The target was a DUF3168 domain-containing protein from Streptomyces.

Target sequence: MPPVFPDVEAMVIDFLRDRLPNGVEFGTFVPHEYDGANPFVVVHRIGGFMNWPALDNATVEIEVWSDSREHGHDVAQLVVSELMGTRLTGQPFARVVVIAGLVYMVEDVTELSQWVSTYQISVRPERG

Starting nanobody, numbered sequentially along its chain: EVQLVESGGGLVQAGGSLRLSCVASGIAVGDHSLAWYRQPPGNERDWVATIYGGLILYADSVKGRFTVSRDNAKNTLYLQMNSLEPEDTATYYCWDQGTKIWGQGTLVTVSS

Folding the sequences together gives this model.
């Protein structure tokens, strides 16, 4: 049977939700009515390449949205720390490499703060 | 051995205020992600607020009415509850994310 690889966006979201402070919100897009009060972590798969059949090497962009530059930075630093920490065990991700470190941005329309970082995240196939 | 002990619950009239305490042992409250949850009668536990370093987060239903704080010297987490409503009636729990330990809870009843 050919391998099936997991949804890396969902996998990263579930990993971070279990580890970041309660109250931090997660998704693949920011809801239209989002006001910035609680930090919102957006996970996008923006590319990648396969080492078939062993690995799916996803390029993943993570955006931390909030109404506070400082709180957004605190959450973004936790994201970096937790993802890089998986290198110590090789679980749940086979490999995590930082492609671009944290960059601060302000969204033009809402003026909400964003901290953006980019990773290569390699995942193993699912067994079924 | 990690323990969390809540206190300060009781009966209060709508519009009133109440201050809950959570005394910790076995952890330093200043180093941990700590949260308040509440379980209304017959319902699931709901997240209320989190404190982790300088990061303080609140559920929408309590913003502007509830305030979390801590006193590191007393190793204690507080929840100040103002403008209480009957919908705030619940058993309130303190929770430590790092150890996954819950307190025993303290009952808050808000009468109309």
């Amino acid at each position: 049977m050919p391998p099936v690889f997991p949804d890396v966006e969902a996998m990263v979201i579930d990993f971070l939700r279990d580890r970041l402070p309660n109250g931090v919100e997660f998704g693949t897009f920011v809801p239209h009515e989002y006001d910035g009060a609680n930090p919102f972590v957006v996970v996008h798969r923006i590319g990648g390449f396969m080492n078939w059949p062993a690995l799916d090497n996803a390029t993943v962009e993570i955006e931390v949205w909030s109404d506070s530059r400082e709180h957004g930075h605190d959450v973004a630093q936790l994201v970096v720390s937790e993802l890089m920490g998986t290198r110590l065990t090789g679980q749940p991700f086979a490999r995590v490499v930082v492609i671009a470190g944290l960059v601060y941005m302000v969204e033009d329309v809402t003026e909400l703060s964003q901290w953006v970082s980019t990773y290569q995240i390699s995942v193993r196939p699912e067994r079924g | 051995e990690v323990q969390l002990v809540e206190s300060g619950g009781g009966l209060v009239q709508a519009g009133g205020s109440l201050r809950l305490s959570c005394v910790a042992s076995g952890i330093a409250v200043g180093d941990h992600s700590l949260a308040w949850y509440r379980q209304p009668p017959g319902n699931e536990r709901d997240w209320v607020a989190t404190i982790y370093g300088g990061l303080i987060l609140y559920a929408d239903s309590v913003k502007g009415r509830f305030t979390v704080s801590r006193d590191n010297a007393k190793n204690t987490l507080y929840l100040q509850m103002n403008s209480l409503e009957p919908e705030d009636t619940a058993t309130y729990y303190c929770w430590d994310q790092g150890t996954k330990i819950w307190g025993q809870g303290t009952l808050v009843t808000v009468s109309s």

All structures and binding outcomes described here were computed rather than measured.

The first design changed the nanobody's leucine 55 to aspartate and tyrosine 58 to arginine, both in CDR2. Predicted affinity decreased sharply. Leu55 had rested against target Pro21, His71 and Val75, while the backbone of Tyr58 hydrogen-bonded to target Asn38. The variant could not be placed reliably. Burying a charge against a largely nonpolar patch was a plausible cause, although this pair did not separate the two mutations.

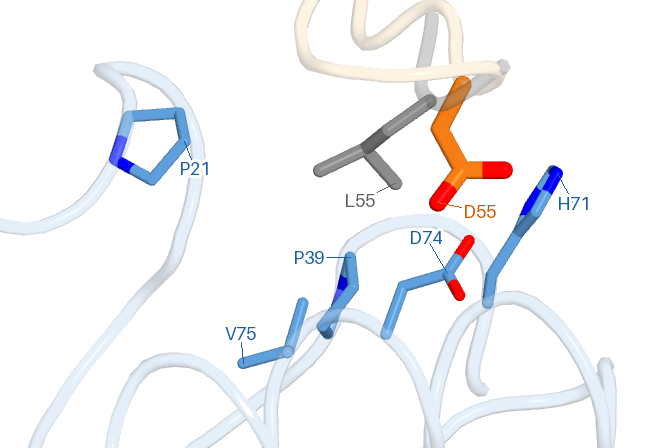
Leucine 55 to aspartate, overlaid on the baseline pose, with the old side chain gray, the new one orange, and target Pro21, Pro39, His71, Asp74 and Val75 blue. Dashes in these pictures mark polar contacts in a single prediction; a bond that most other predictions lack is treated as absent in the text.

Mutating serine 33 to glycine in CDR1 left computed binding about the same. Ser33 had only grazed target Pro21, and glycine made no steady contact. Binder Leu57 lost its contact with target Val24, and Tyr58 its bond to target Asn38, at little apparent cost. The starting sequence remained the baseline.

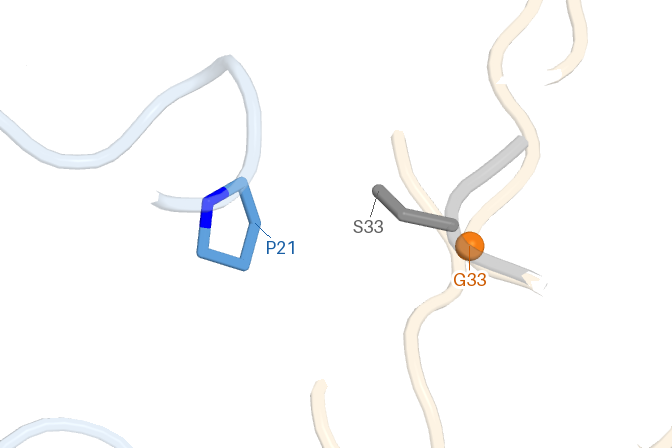
Serine 33 to glycine, beside target Pro21.

With tyrosine 52 to phenylalanine and tyrosine 58 to threonine, both in CDR2, the modelled interaction got weaker. Tyr52 had lain against target Pro21 and Leu78, and no dependable pose emerged for the variant. Because phenylalanine preserved the ring, the likelier culprit was threonine, whose branched side chain may have disturbed the backbone near target Asn38.

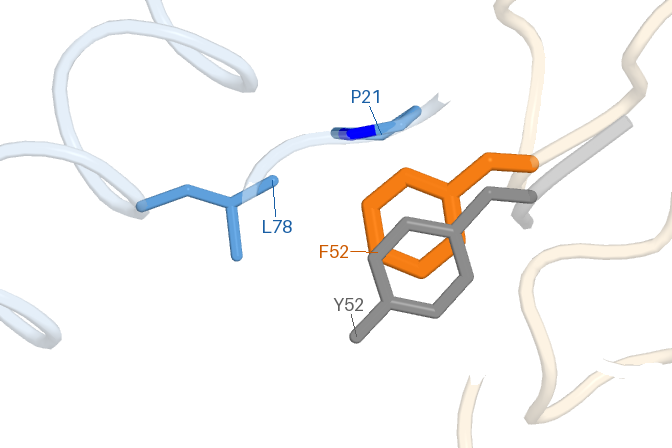
Tyrosine 52 to phenylalanine, with target Pro21 and Leu78.

A design carrying glutamine 97 to tyrosine in CDR3 was predicted to bind much more weakly. Gln97 had hydrogen-bonded to the backbone of target Arg19 and Leu20. A rigid, bulky ring probably could not reproduce the bonds of that flexible amide, and the nanobody's position became uncertain.

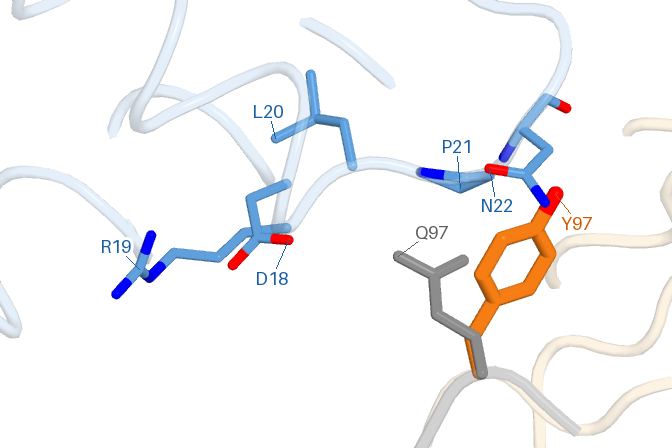
Glutamine 97 to tyrosine, overlaid on the baseline pose near target Asp18 through Asn22.

Next, tyrosine 52 to threonine was paired with tyrosine 58 to histidine. Computed binding went down steeply, and no clear binding mode remained. Threonine was probably too short to span target Pro21 and Leu78, though histidine may also have contributed.

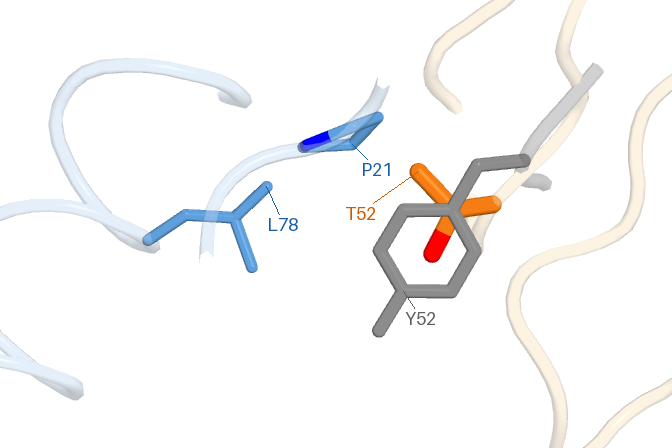
Tyrosine 52 to threonine, with target Pro21 and Leu78.

Combining serine 33 to lysine with tyrosine 52 to histidine was expected to reduce affinity greatly. Both positions had bordered target Pro21, and the variant found no settled placement. A long, charged lysine may have crowded the proline, or the smaller, more polar histidine ring may have covered it poorly.

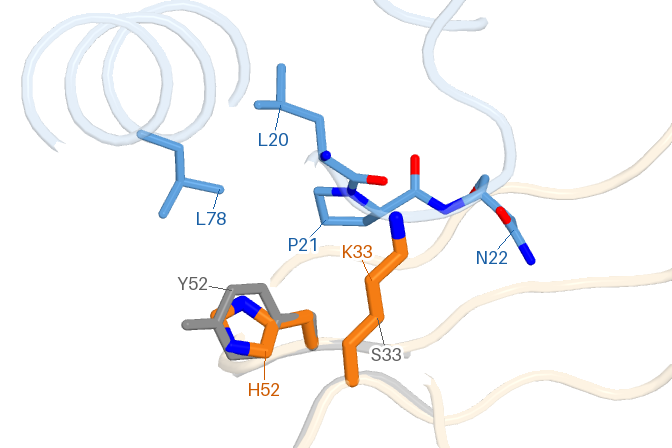
Serine 33 to lysine and tyrosine 52 to histidine, overlaid on the baseline pose near target Leu20, Pro21, Asn22 and Leu78.

Another design introduced tyrosine 52 to aspartate and tyrosine 58 to isoleucine. The modelled interaction got far weaker, leaving no trustworthy pose. Aspartate would have brought a charge to the hydrophobic surface of target Pro21 and Leu78, while branched isoleucine might have strained the backbone bond to target Asn38. Either could have been responsible.

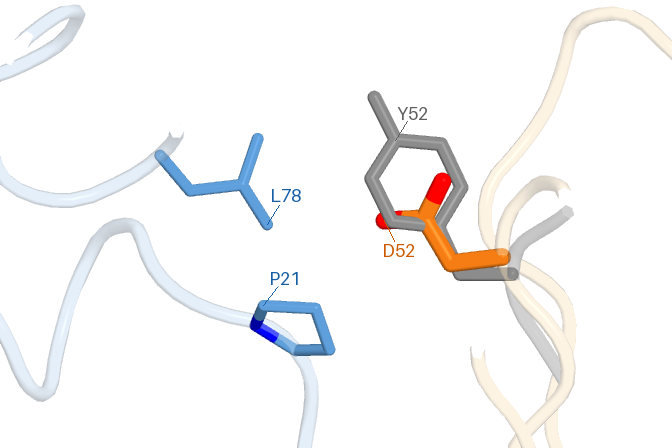
Tyrosine 52 to aspartate, with target Pro21 and Leu78.

Serine 33 to leucine, tested alone, caused a large decrease in predicted affinity. Serine's light touch on target Pro21 gave way to a poorly defined complex. Since glycine had been tolerated, the result suggested that this position had room only for a small residue.

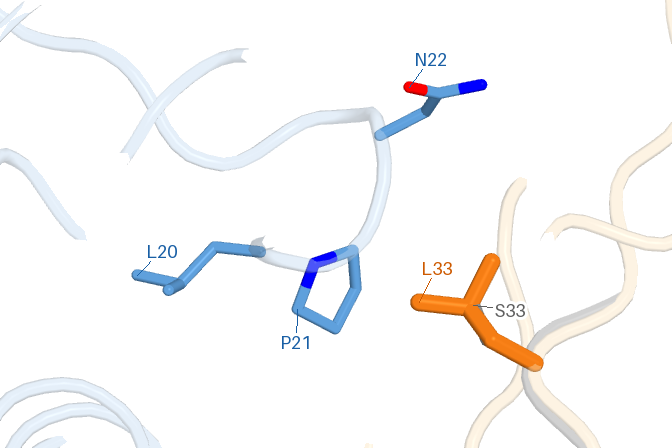
Serine 33 to leucine, overlaid on the baseline pose near target Leu20, Pro21 and Asn22.

Tyrosine 58 to arginine was then tested alone, and computed binding went up. Arg58 kept the backbone bond to target Asn38. Binder framework residue Lys63 gained a salt bridge to target Asp35, and Gln97 traded its bond to the backbone of target Arg19 for one to that of Asn22. The benefit therefore seemed indirect, perhaps a small shift in how the nanobody sat. The result also implicated Asp55 in the first design's loss. This design became the baseline.

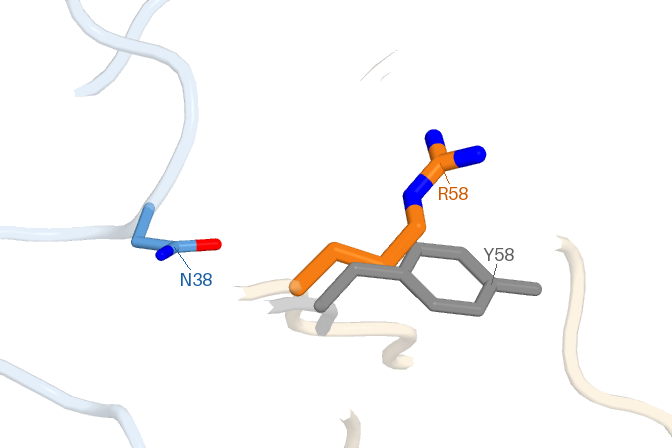
Tyrosine 58 to arginine, beside target Asn38.

On that background, a design with tyrosine 52 to leucine and glutamine 97 to leucine was predicted to bind far more weakly. It had no reliable pose. Leucine could not supply the side-chain bonds that Gln97 made to the backbone of target Leu20 and Asn22, and at position 52 it offered target Pro21 no flat ring. Both losses may have mattered.

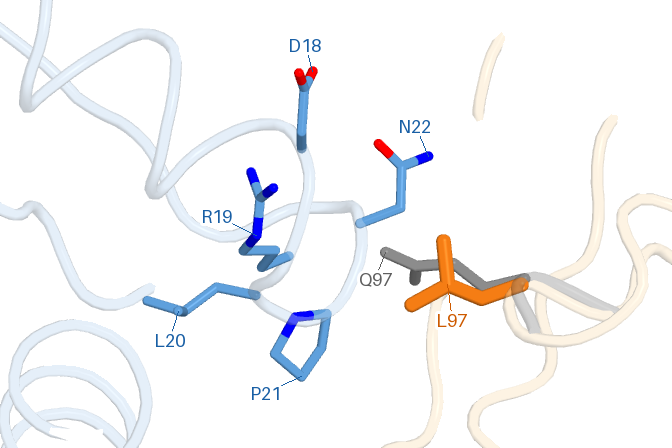
Glutamine 97 to leucine, overlaid on the baseline pose near target Asp18 through Asn22.

Changing threonine 50 to asparagine in CDR2 sent computed binding sharply down. Thr50 had both nestled against target Asn22 and hydrogen-bonded to its backbone, whereas the variant could not be positioned with confidence. Asparagine was also polar, so threonine's particular shape and reach probably mattered.

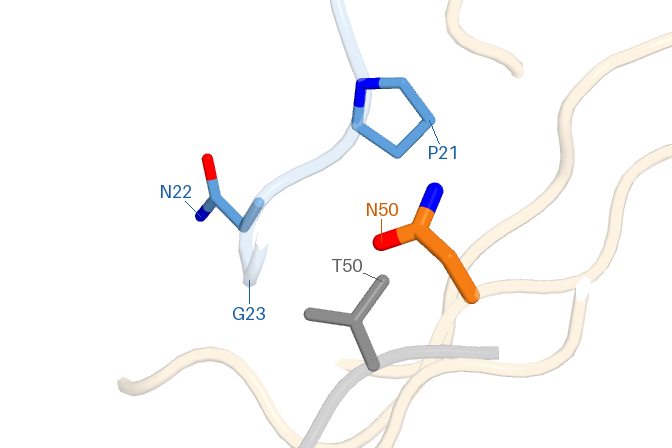
Threonine 50 to asparagine, with target Pro21, Asn22 and Gly23.

Arginine 58 to threonine came next, together with tryptophan 95 to threonine in CDR3. Predicted affinity decreased greatly. Thr58 merely brushed target Asn38, without the backbone bond, and position 95 lost its faint contact with target Asn22. The salt bridge from Lys63 to target Asp35 disappeared, as did the contact of Leu55 with target Val75. This again cast suspicion on Thr58, although removing tryptophan could also have unsettled CDR3.

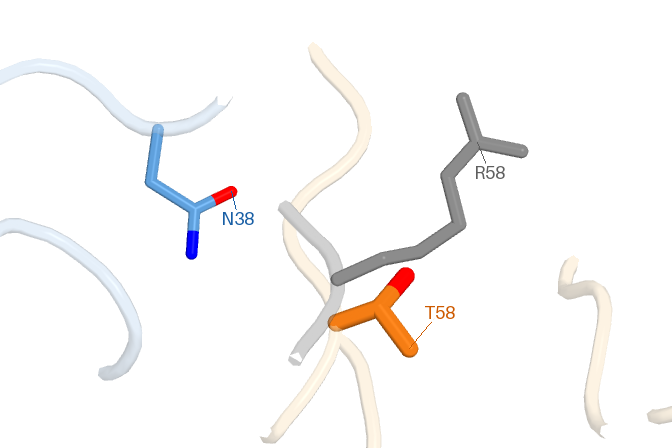
Arginine 58 to threonine, beside target Asn38.

With leucine 57 to methionine in CDR2, the modelled interaction got stronger. Methionine touched the same target residues as leucine: Gly23, Val24, Asn38 and Pro39. Binder Ser33 settled against target Pro21, while Leu55 lost target Val75. The flexible side chain may have fitted these loops better, but the contacts did not clearly explain the gain. Met57 joined Arg58 in the baseline.

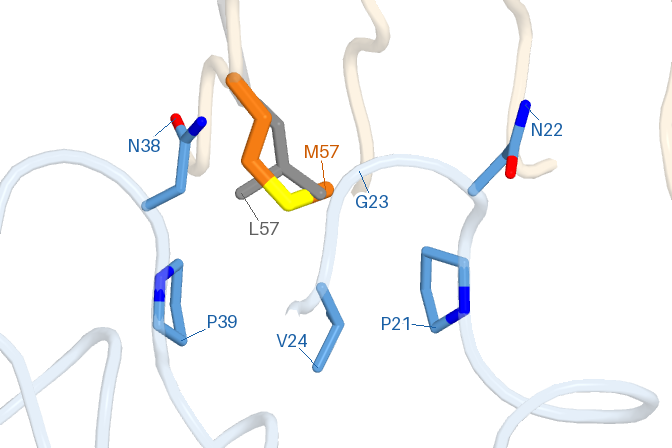
Leucine 57 to methionine, with target Pro21 through Val24, Asn38 and Pro39.

Tyrosine 52 to phenylalanine, now paired with isoleucine 56 to methionine in CDR2, left predicted affinity essentially unchanged. Phe52 still covered target Pro21 and Leu78, suggesting that the tyrosine hydroxyl was dispensable. Met56, like isoleucine, only skimmed target Ala37 and Asn38. Neither mutation was kept.

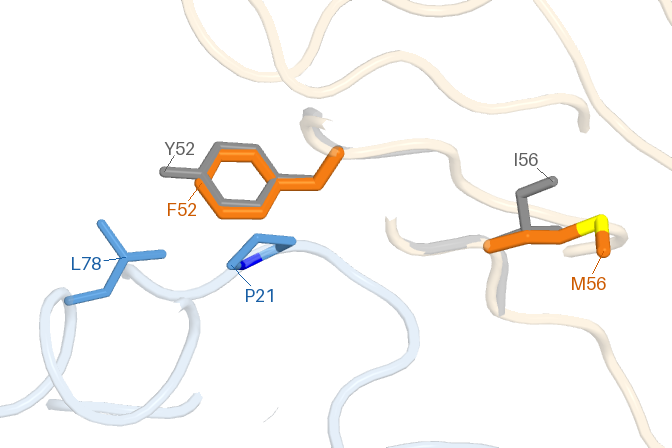
Tyrosine 52 to phenylalanine and isoleucine 56 to methionine, with target Pro21 and Leu78.

The combination of isoleucine 56 to lysine and methionine 57 to leucine was expected to reduce affinity. Lys56 made no lasting contact, and Leu57 kept target Gly23, Val24 and Asn38 but lost Pro39. Binder Leu55 regained target Val75 as Ser33 withdrew from target Pro21. This fitted a preference for Met57, though lysine may have added a cost.

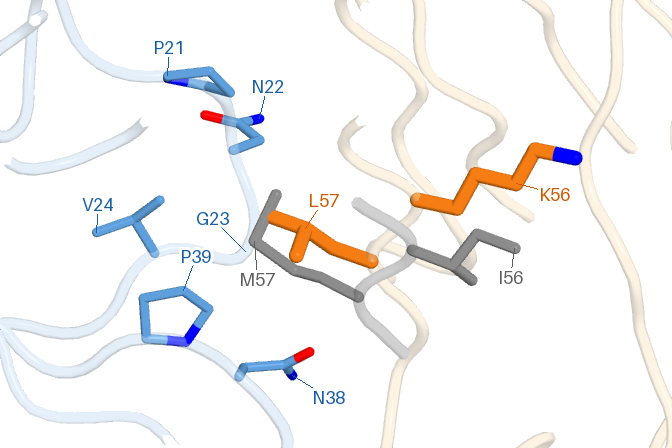
Isoleucine 56 to lysine and methionine 57 to leucine, with target Pro21 through Val24, Asn38 and Pro39.

A design with tyrosine 52 to tryptophan and glycine 54 to serine, both in CDR2, was predicted to bind more tightly. The larger ring retained target Pro21 and Leu78 and also reached Asp74 and Val75 on the target helix. Ser54 hydrogen-bonded to target His71, which glycine had engaged through its backbone, and Met57 gained contact with target Pro21. Broader packing and the serine bond were both plausible contributors, and both mutations entered the baseline.

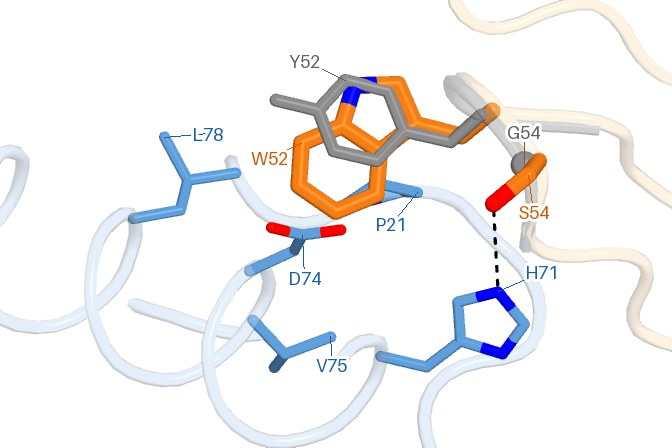
Tyrosine 52 to tryptophan and glycine 54 to serine, with target Pro21, His71, Asp74, Val75 and Leu78.

When leucine 55 to aspartate was introduced alone, computed binding went down steeply. Leu55 had lain against target Pro39 and His71 in this baseline, and the variant had no well-defined pose. The carboxylate probably paid a penalty for shedding water, and nearby target Asp74 may have repelled it. Leucine was retained.

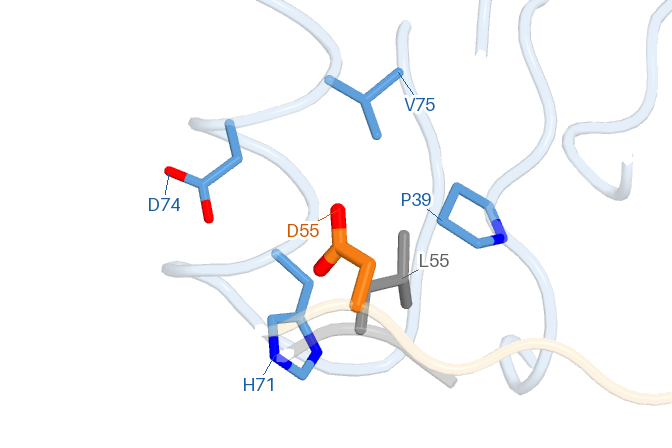
Leucine 55 to aspartate, overlaid on the baseline pose near target Pro39, His71, Asp74 and Val75.

The best design overall carried Trp52, Ser54, Met57 and Arg58. It had a confidently modelled interface and was predicted to bind far more tightly than the starting nanobody.

Final sequence: EVQLVESGGGLVQAGGSLRLSCVASGIAVGDHSLAWYRQPPGNERDWVATIWGSLIMRADSVKGRFTVSRDNAKNTLYLQMNSLEPEDTATYYCWDQGTKIWGQGTLVTVSS

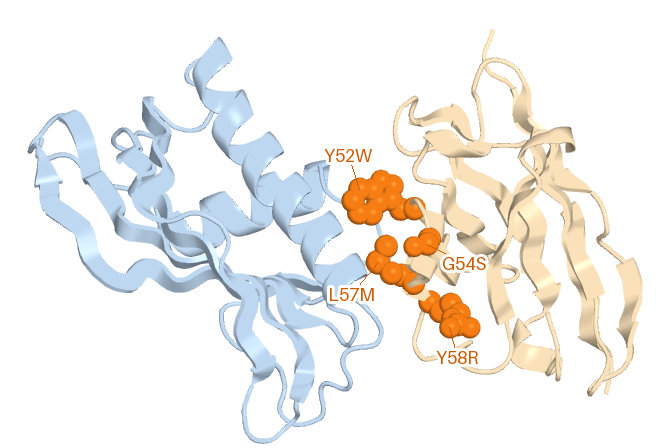
The final complex, with the target pale blue, the nanobody pale orange and the mutated side chains as orange spheres.

The predictions favored a binder that surrounded the target's Pro21 loop and reached the neighboring helix. Its packing came from an aromatic residue at position 52, best as tryptophan accompanied by Ser54, together with hydrophobic Leu55 and flexible Met57. Thr50 and Gln97 bonded to the target loop's backbone, supported by the unmutated framework residues Tyr37 and Trp47 at target Asn22. Arginine was preferred at binder position 58, where it preserved the bond to target Asn38 and came with a salt bridge from Lys63 to target Asp35. In the binder, the predictions disfavored aspartate at 55, bulk at 33 and the tested replacements of Thr50 and Gln97. On the weaker evidence of paired mutations, they also disfavored small, polar or nonaromatic residues at 52, and threonine, isoleucine or histidine at 58.